# Changing a minibinder against a MerR-type helix-turn-helix protein

An arginine projects from a helix at one side of this binding site, which is otherwise made of loops and strands. The target is an HTH merR-type domain-containing protein from Planctomycetota, possibly a single domain of it, and the binder was a 93-residue minibinder. All structures and binding effects described here were computed, not measured.

Target sequence: MRSKPIPSLLTPGRIADQLGVPLPRVLYILSTRPHIRPSARAGCLRLFNNEAVARIRHELNAIDARKGVPHEEQ

Starting binder: GNFAEGYSEEYVRKFRQNLINLLDDILRVEPRAMSESIQRRIRRIKEEAKEEFSIEELREELKRLKERIKREGKGLSKDVRRVFLEAIEAFLQ

This is the structural model for those sequences.
Amino acid sequence: MRSKPIPSLLTPGRIADQLGVPLPRVLYILSTRPHIRPSARAGCLRLFNNEAVARIRHELNAIDARKGVPHEEQ
Amino acid sequence: GNFAEGYSEEYVRKFRQNLINLLDDILRVEPRAMSESIQRRIRRIKEEAKEEFSIEELREELKRLKERIKREGKGLSKDVRRVFLEAIEAFLQ
Repeated sequence: MRSKPIPSLLTPGRIADQLGVPLPRVLYILSTRPHIRPSARAGCLRLFNNEAVARIRHELNAIDARKGVPHEEQ
Repeated sequence: GNFAEGYSEEYVRKFRQNLINLLDDILRVEPRAMSESIQRRIRRIKEEAKEEFSIEELREELKRLKERIKREGKGLSKDVRRVFLEAIEAFLQ
């Protein structure tokens, strides 16, 4: 039996906080990778589940690895 | 919390924090899209999640909130209601 997943629905601002990156980086991924969709949306409110967050992290890591960017850029 | 139900400490902690954050975000985005009664209930559940309410007690409160939102015909846009119900349902799974 698999353990029960922890429920999580995050706004882009919460995603940025959780990933430790500036919000504009998260927004860039969301605007350029349309396959990463919110689980629920009403106007400005967009809520993303853990799978979407993992996809965003993957995209950011791929960009950083390609450019050799150190973490914690100001 | 109700650890006898098989919830790990990490699960309980993250469930509570994720729920608090969701309810805060709901209250911030469209406060006028909800009746004052629903807003008060959301704030109460947020406070219960900060305290020692068990996961099962929080789920019962969320179930009641869900039914209250479904019955609320006026004061909520259709899209806002759907988002709130979907978000609450994620925590009832």

In the starting model, binder helix 1 ran past the target's K4–S8 loop, the helical arginine R14, and the strand residues L45 and L47. Binder helix 4 covered target P7, L9 and A40–A42. Each round was built on the current lead and compared with it.

## Round 1: L22->I + V29->L + F91->V

Predicted binding was far weaker, and the starting design stayed. Binder L22 had rested on target L47, V29 on target L45 and F91 on target P7, but the variant could not be placed reliably. All three replacements were hydrophobic, suggesting that shape mattered as well as greasiness.

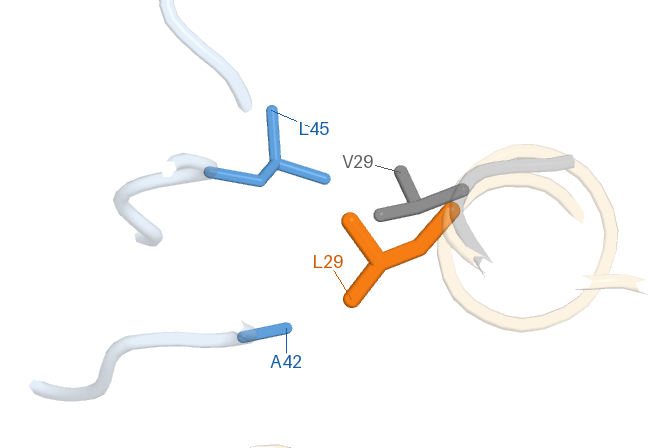
Binder V29->L near target A42 and L45, with the old side chain gray, the new one orange and target residues blue. These views use one predicted model apiece and draw its polar contacts as dashes; the text counts only contacts that most of the models share.

## Round 2: D25->S + R59->H

This pair came out behind in the prediction. Binder D25 had lain against target T11 and formed a salt bridge with target R14, whereas the neutral serine only grazed them. Histidine removed the positive charge of binder R59 from near target K4, and binder V83 and F84 gained hydrophobic contacts. The lost salt bridge plausibly outweighed those benefits.

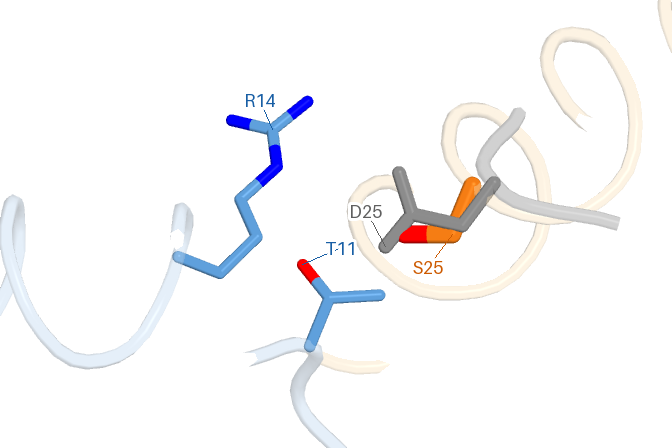
Binder D25->S beside target T11 and R14.

## Round 3: E56->D + E86->I

The modelled interface improved greatly, and both changes were kept. Binder position 56, in helix 3, had no lasting target contact with either side chain. In helix 4, E86 had only brushed target L9, S39 and A40, while isoleucine settled onto A40. A nonpolar side chain suits an alanine's methyl group better than a carboxylate does, making this the likelier cause, though it was not tested alone.

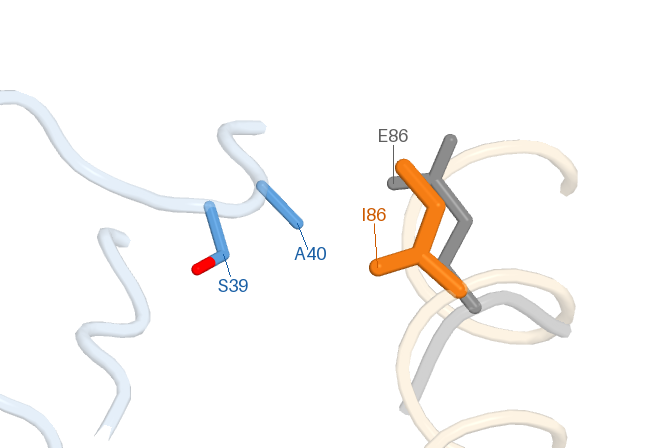
Binder E86->I beside target S39 and A40.

## Round 4: Y7->F + K14->M + I86->M

These changes were predicted to diminish binding sharply. The contacts offered little explanation: binder residue 7 stayed off the target, M14 met target I6 as the lysine had, and M86 still covered target A40. Binder V83 and F84 even gained contacts with target L47 and L45. Flexible methionine may have fitted less snugly than isoleucine.

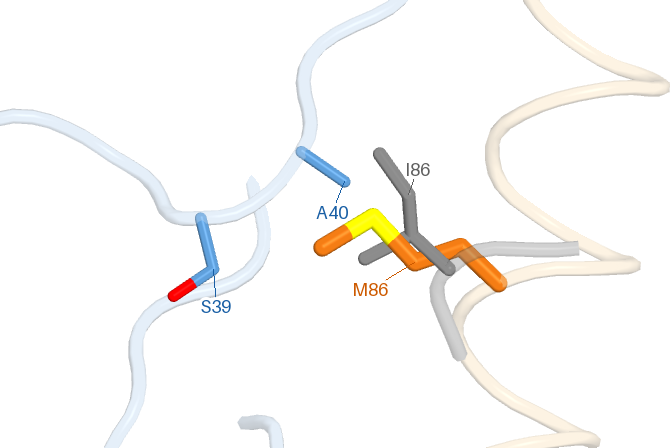
Binder I86->M near target S39 and A40.

## Round 5: Y7->H + R28->S + I86->K

The variant fell far behind in the prediction. Binder K86 still reached target A40 and added a hydrogen bond to the backbone of target S39, while S28 removed a positive charge near target R14. Binder residue 7 again made no stable contact, but binder Y11 lost its hold on target K4 and P7. That loss, or giving up the compact isoleucine, may have cost more than the hydrogen bond returned.

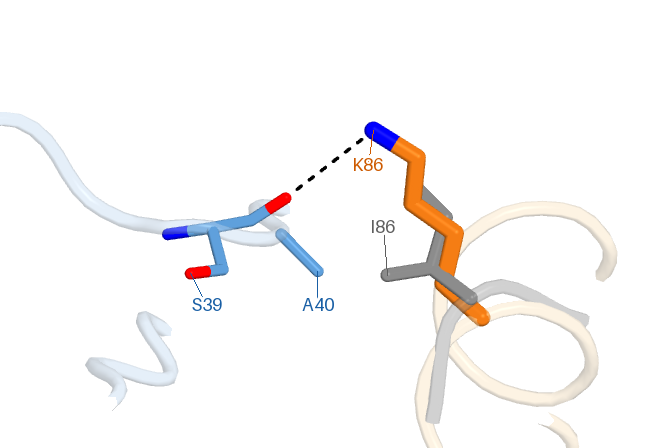
Binder I86->K with target S39 and A40.

## Round 6: V29->L + V80->H + V83->A

Predicted binding was stronger, and all three changes entered the current lead. Binder H80 lay against target A42, which V80 had scarcely reached. The smaller A83 kept target A40 and R41 but gave up A42, as did binder D79. L29 only skimmed target T11, C44 and L45, where valine had sat firmly on L45.

Elsewhere, binder D24 gained a salt bridge with target R14, I26 met target L45, and E30 met target G43. Shrinking residue 83 may have let the helices settle differently, but no single change could be credited. V29->L had also appeared in round 1, so it was evidently tolerable in some combinations.

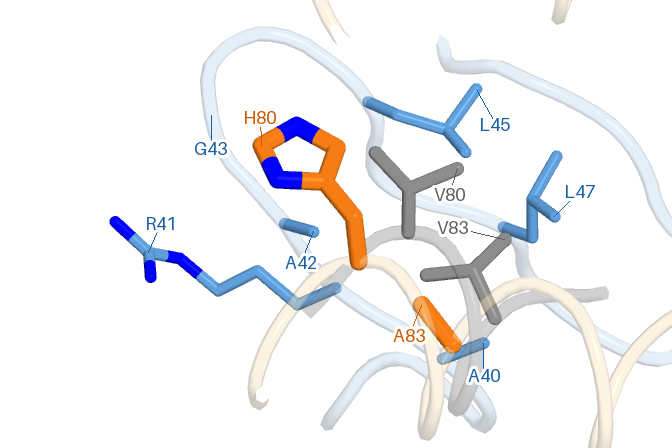
Binder V83->A and V80->H near target A40–G43, L45 and L47.

## Round 7: G6->K + A83->P + F91->Y

This design was predicted to bind much more weakly. Binder residue 6 remained off the target, Y91 kept target P7, and P83 added A42 to its contacts with target A40 and R41. Neighbouring contacts shuffled: some formed, while binder I26 left target L45, E30 left C44 and H80 left A42. Proline cannot donate a backbone hydrogen bond and may have distorted helix 4.

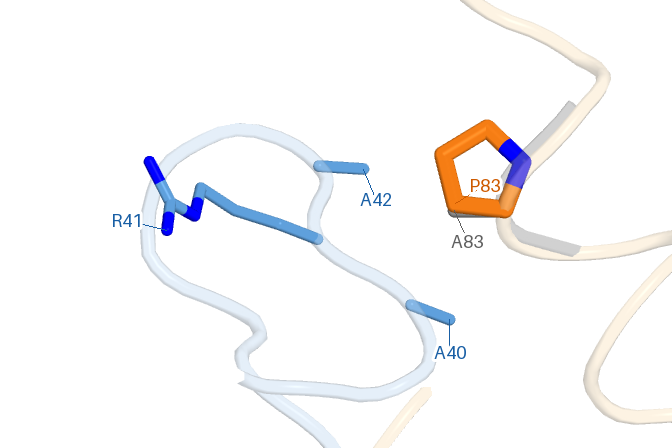
Binder A83->P against target A40, R41 and A42.

## Round 8: L22->E + D25->N + A83->P

The modelled interface deteriorated badly, leaving no dependable placement. The changes put a charge where binder L22 had met target L47, neutralized the D25 partner of target R14, and brought proline back into helix 4. Any of these could have been costly.

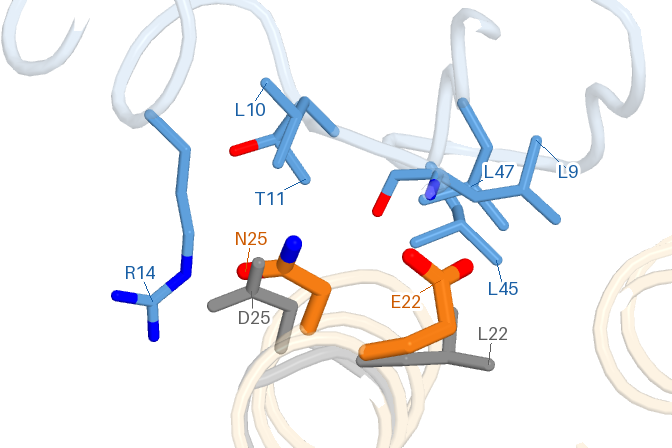
Binder D25->N and L22->E, overlaid on the earlier pose, near target L9–T11, R14, L45 and L47.

## Round 9: K14->E + Q39->Y

Predicted binding dropped steeply, and the binding mode became uncertain. Binder K14 had leaned on target I6, while Q39, in helix 2, had no persistent target contact. Lysine's long hydrocarbon stem can cover an isoleucine, which the shorter, acidic glutamate might do poorly.

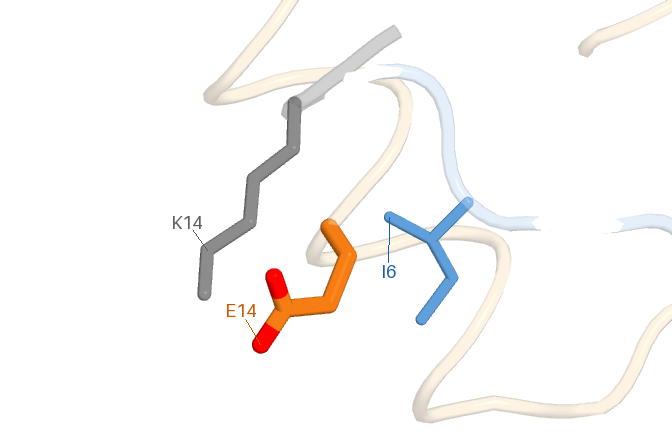
Binder K14->E beside target I6.

## Round 10: Y11->F + N18->H + L29->F

The trio came out far behind in the prediction, with no trustworthy complex. Binder Y11 had covered target I6 and P7, and N18 had hydrogen-bonded to the P7 backbone. Histidine may not have reproduced that bond's geometry. Losing the tyrosine hydroxyl or crowding target L45 with F29 could also have contributed.

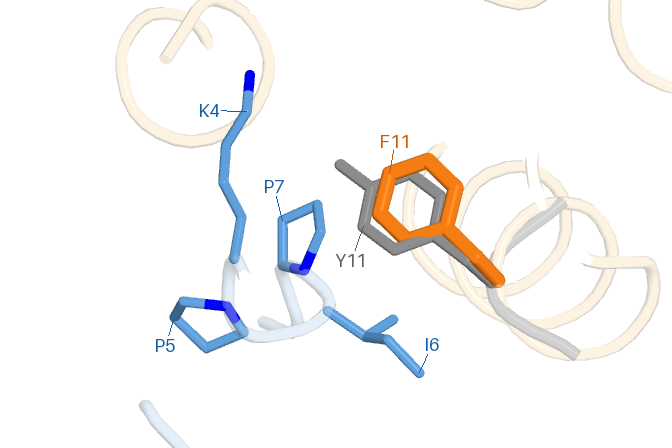
Binder Y11->F, overlaid on the earlier pose, along target K4–P7.

## Round 11: I26->A + E30->R

The changes were predicted to diminish binding greatly, and no clear pose emerged. Alanine was probably too short to replace binder I26 on target L45. Binder E30, just past helix 1, had nestled against target G43 and C44 and hydrogen-bonded to the C44 backbone, a role a long, positive arginine might not fill.

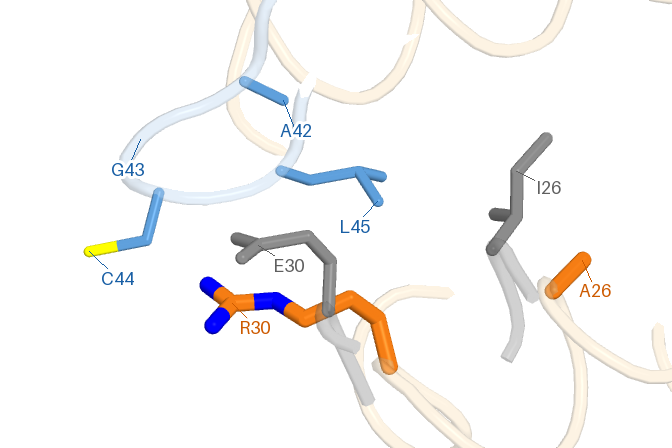
Binder E30->R and I26->A near target A42–L45.

## Round 12: E5->L + Y11->A + E30->D

Predicted binding was much weaker, without a reliable arrangement of the chains. Binder E5 had not engaged the target, so the other changes were the likelier causes. A11 removed the ring that covered target I6 and P7, and D30 kept its charge but had less reach toward target C44.

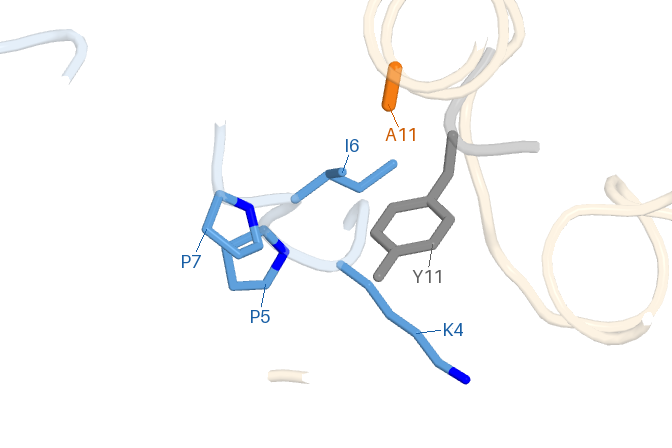
Binder Y11->A along target K4–P7.

## Round 13: D79->L + A90->L + F91->M

The modelled interface deteriorated severely and its geometry was unresolved. In helix 4, D79 had been at the fringe of target R41 and A42, A90 against target L9, and F91 on target P7. Leucine may have overfilled the space at 90, while methionine lacked a flat face to lay against proline.

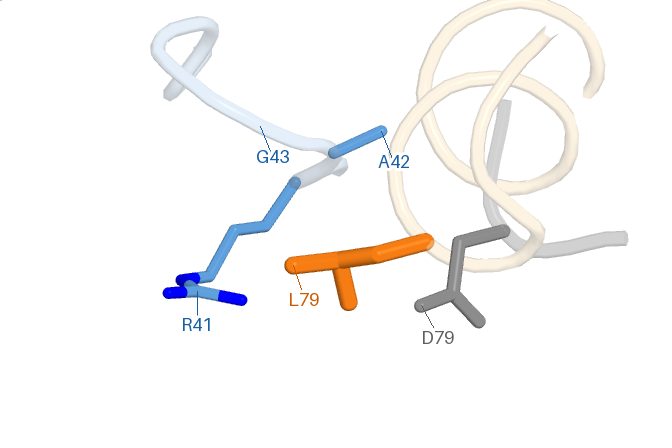
Binder D79->L, overlaid on the earlier pose, near target R41–G43.

## Round 14: L22->R + D25->K

This variant was predicted to bind far more weakly and found no convincing position. Arginine replaced the binder's hydrophobic contact with target L47, and lysine put a positive charge where D25 had paired with target R14. Repulsion and the cost of burying charge were both plausible reasons.

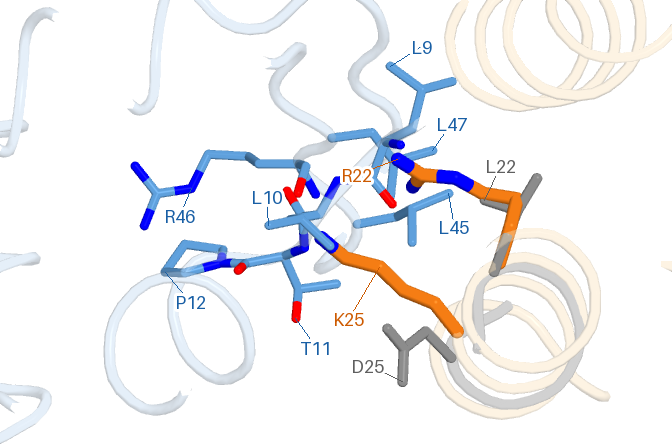
Binder D25->K and L22->R, overlaid on the earlier pose, near target L9–P12 and L45–L47.

## Round 15: E30->D + A83->E + F84->Y

The prediction put this design far behind, with its placement in doubt. Binder residue 30 was again shortened beside target C44. E83 brought bulk and charge to the close approach at target A40 and R41, and Y84 added a hydroxyl where phenylalanine had met target L45. Any attraction between E83 and target R41 was apparently insufficient.

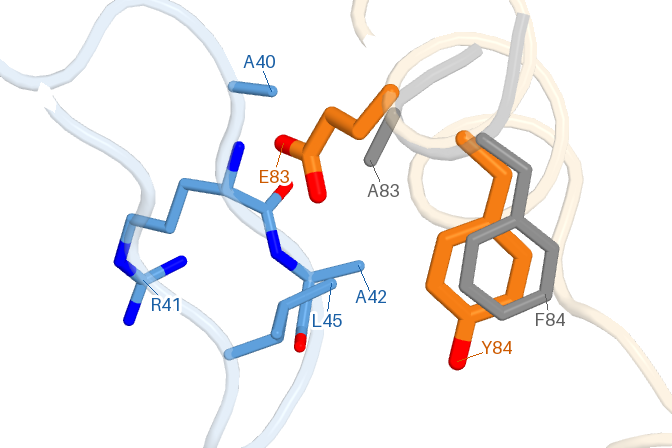
Binder A83->E and F84->Y, overlaid on the earlier pose, near target A40–A42 and L45.

## Round 16: A4->M + I26->V + F91->L

Predicted binding fell heavily, and no well-defined complex remained. Binder A4 had been off the interface. V26 trimmed the side chain that reached target L45, and L91 removed the aromatic ring from target P7. Even conservative changes may have loosened these contacts.

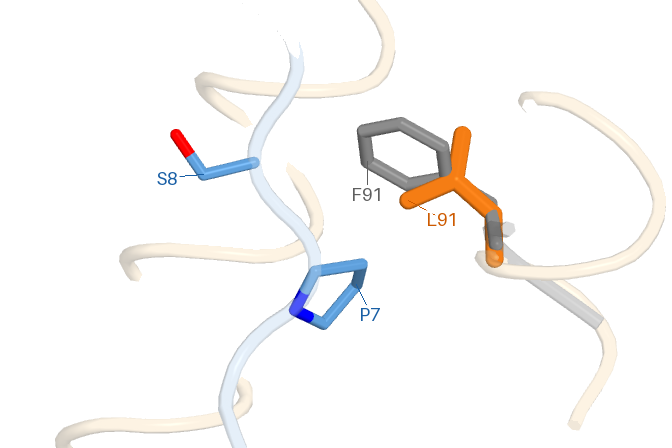
Binder F91->L, overlaid on the earlier pose, beside target P7 and S8.

## Round 17: Y11->W + L22->K

The pair was predicted to diminish binding markedly, and the pose was unreliable. Tryptophan enlarged the binder's ring at target I6 and P7, while lysine placed a charge opposite target L47. Earlier variants with a charge at binder position 22 had also fared poorly, so tryptophan's own effect remained unclear.

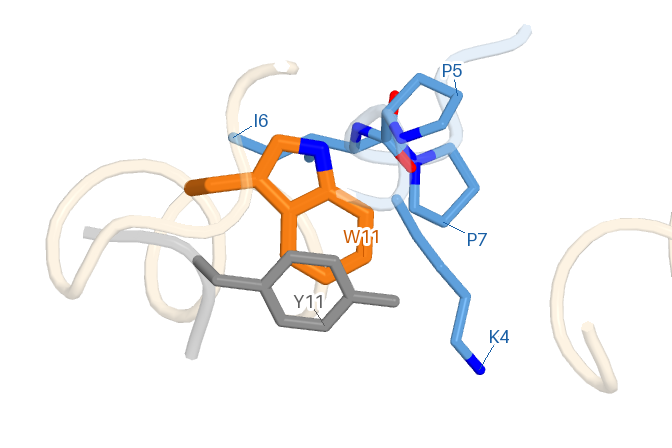
Binder Y11->W, overlaid on the earlier pose, along target K4–P7.

## Round 18: N18->D + A90->V

The modelled interface deteriorated greatly, with no credible binding mode. Binder N18 had touched target S8 and bonded to the P7 backbone. Proline's backbone can only accept a hydrogen bond, and aspartate has no side-chain donor to offer. Valine at binder position 90 may also have crowded target L9.

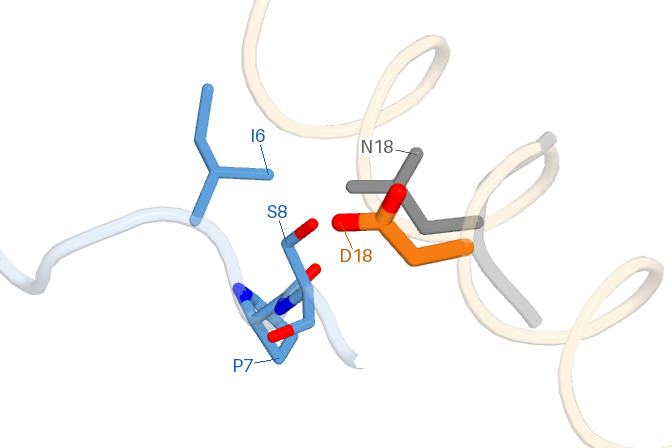
Binder N18->D, overlaid on the earlier pose, near target I6–S8.

## Round 19: K14->D + D25->Y

Predicted binding was again far weaker, and the complex could not be modelled with confidence. Aspartate offered little of binder K14's hydrocarbon surface to target I6. Tyrosine removed the charge pairing with target R14 and added bulk beside target T11.

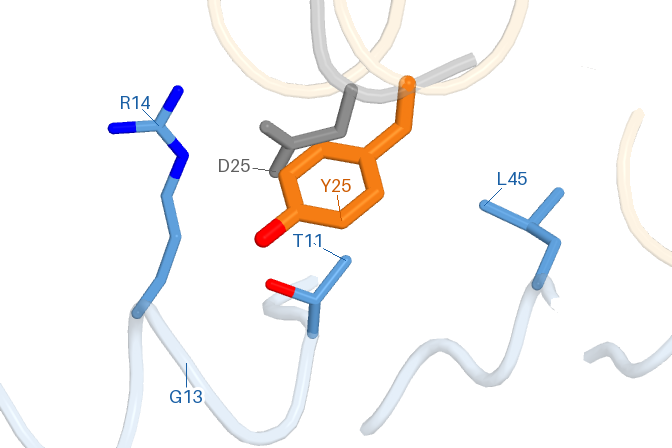
Binder D25->Y, overlaid on the earlier pose, near target T11, G13, R14 and L45.

## The final design and what the predictions favor

The round 6 design was the best overall, carrying V29->L + E56->D + V80->H + V83->A + E86->I. It came out far ahead of the start in the prediction, with a confidently modelled interface.

Final binder: GNFAEGYSEEYVRKFRQNLINLLDDILRLEPRAMSESIQRRIRRIKEEAKEEFSIDELREELKRLKERIKREGKGLSKDHRRAFLIAIEAFLQ

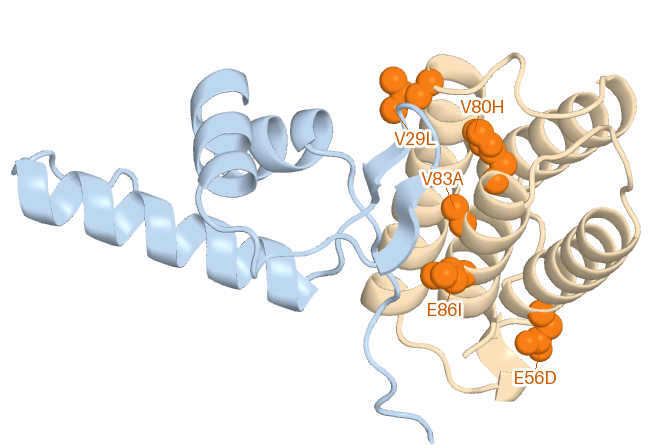
The final complex, with the target pale blue, the binder pale orange and side chains that differ from the start as orange spheres.

Changes always came in groups, so preferences at individual positions are inferences. Along the target's I6–S8 loop, the predictions favor aromatic binder residues at 11, 15 and 91, lysine's long stem at 14, and asparagine at 18 to donate a backbone hydrogen bond. Opposite target R14 they favor acids at binder 24 and 25, and every variant that replaced D25 fell behind.

Target L45 and L47 call for well-fitted hydrophobic partners, here binder L22, I26 and F84, with E30 reaching the backbone of target C44. Across target A40–A42, the favored binder combination was H80, a small A83 and a nonpolar I86, with another small residue, A90, against target L9.

The predictions argue against charge at binder 22, acids at 14, proline at 83, extra bulk at 90 and shorter side chains at 26 or 30. They also caution against assuming that a similar side chain will do, since this site appeared to demand the right shape as well as the right chemistry.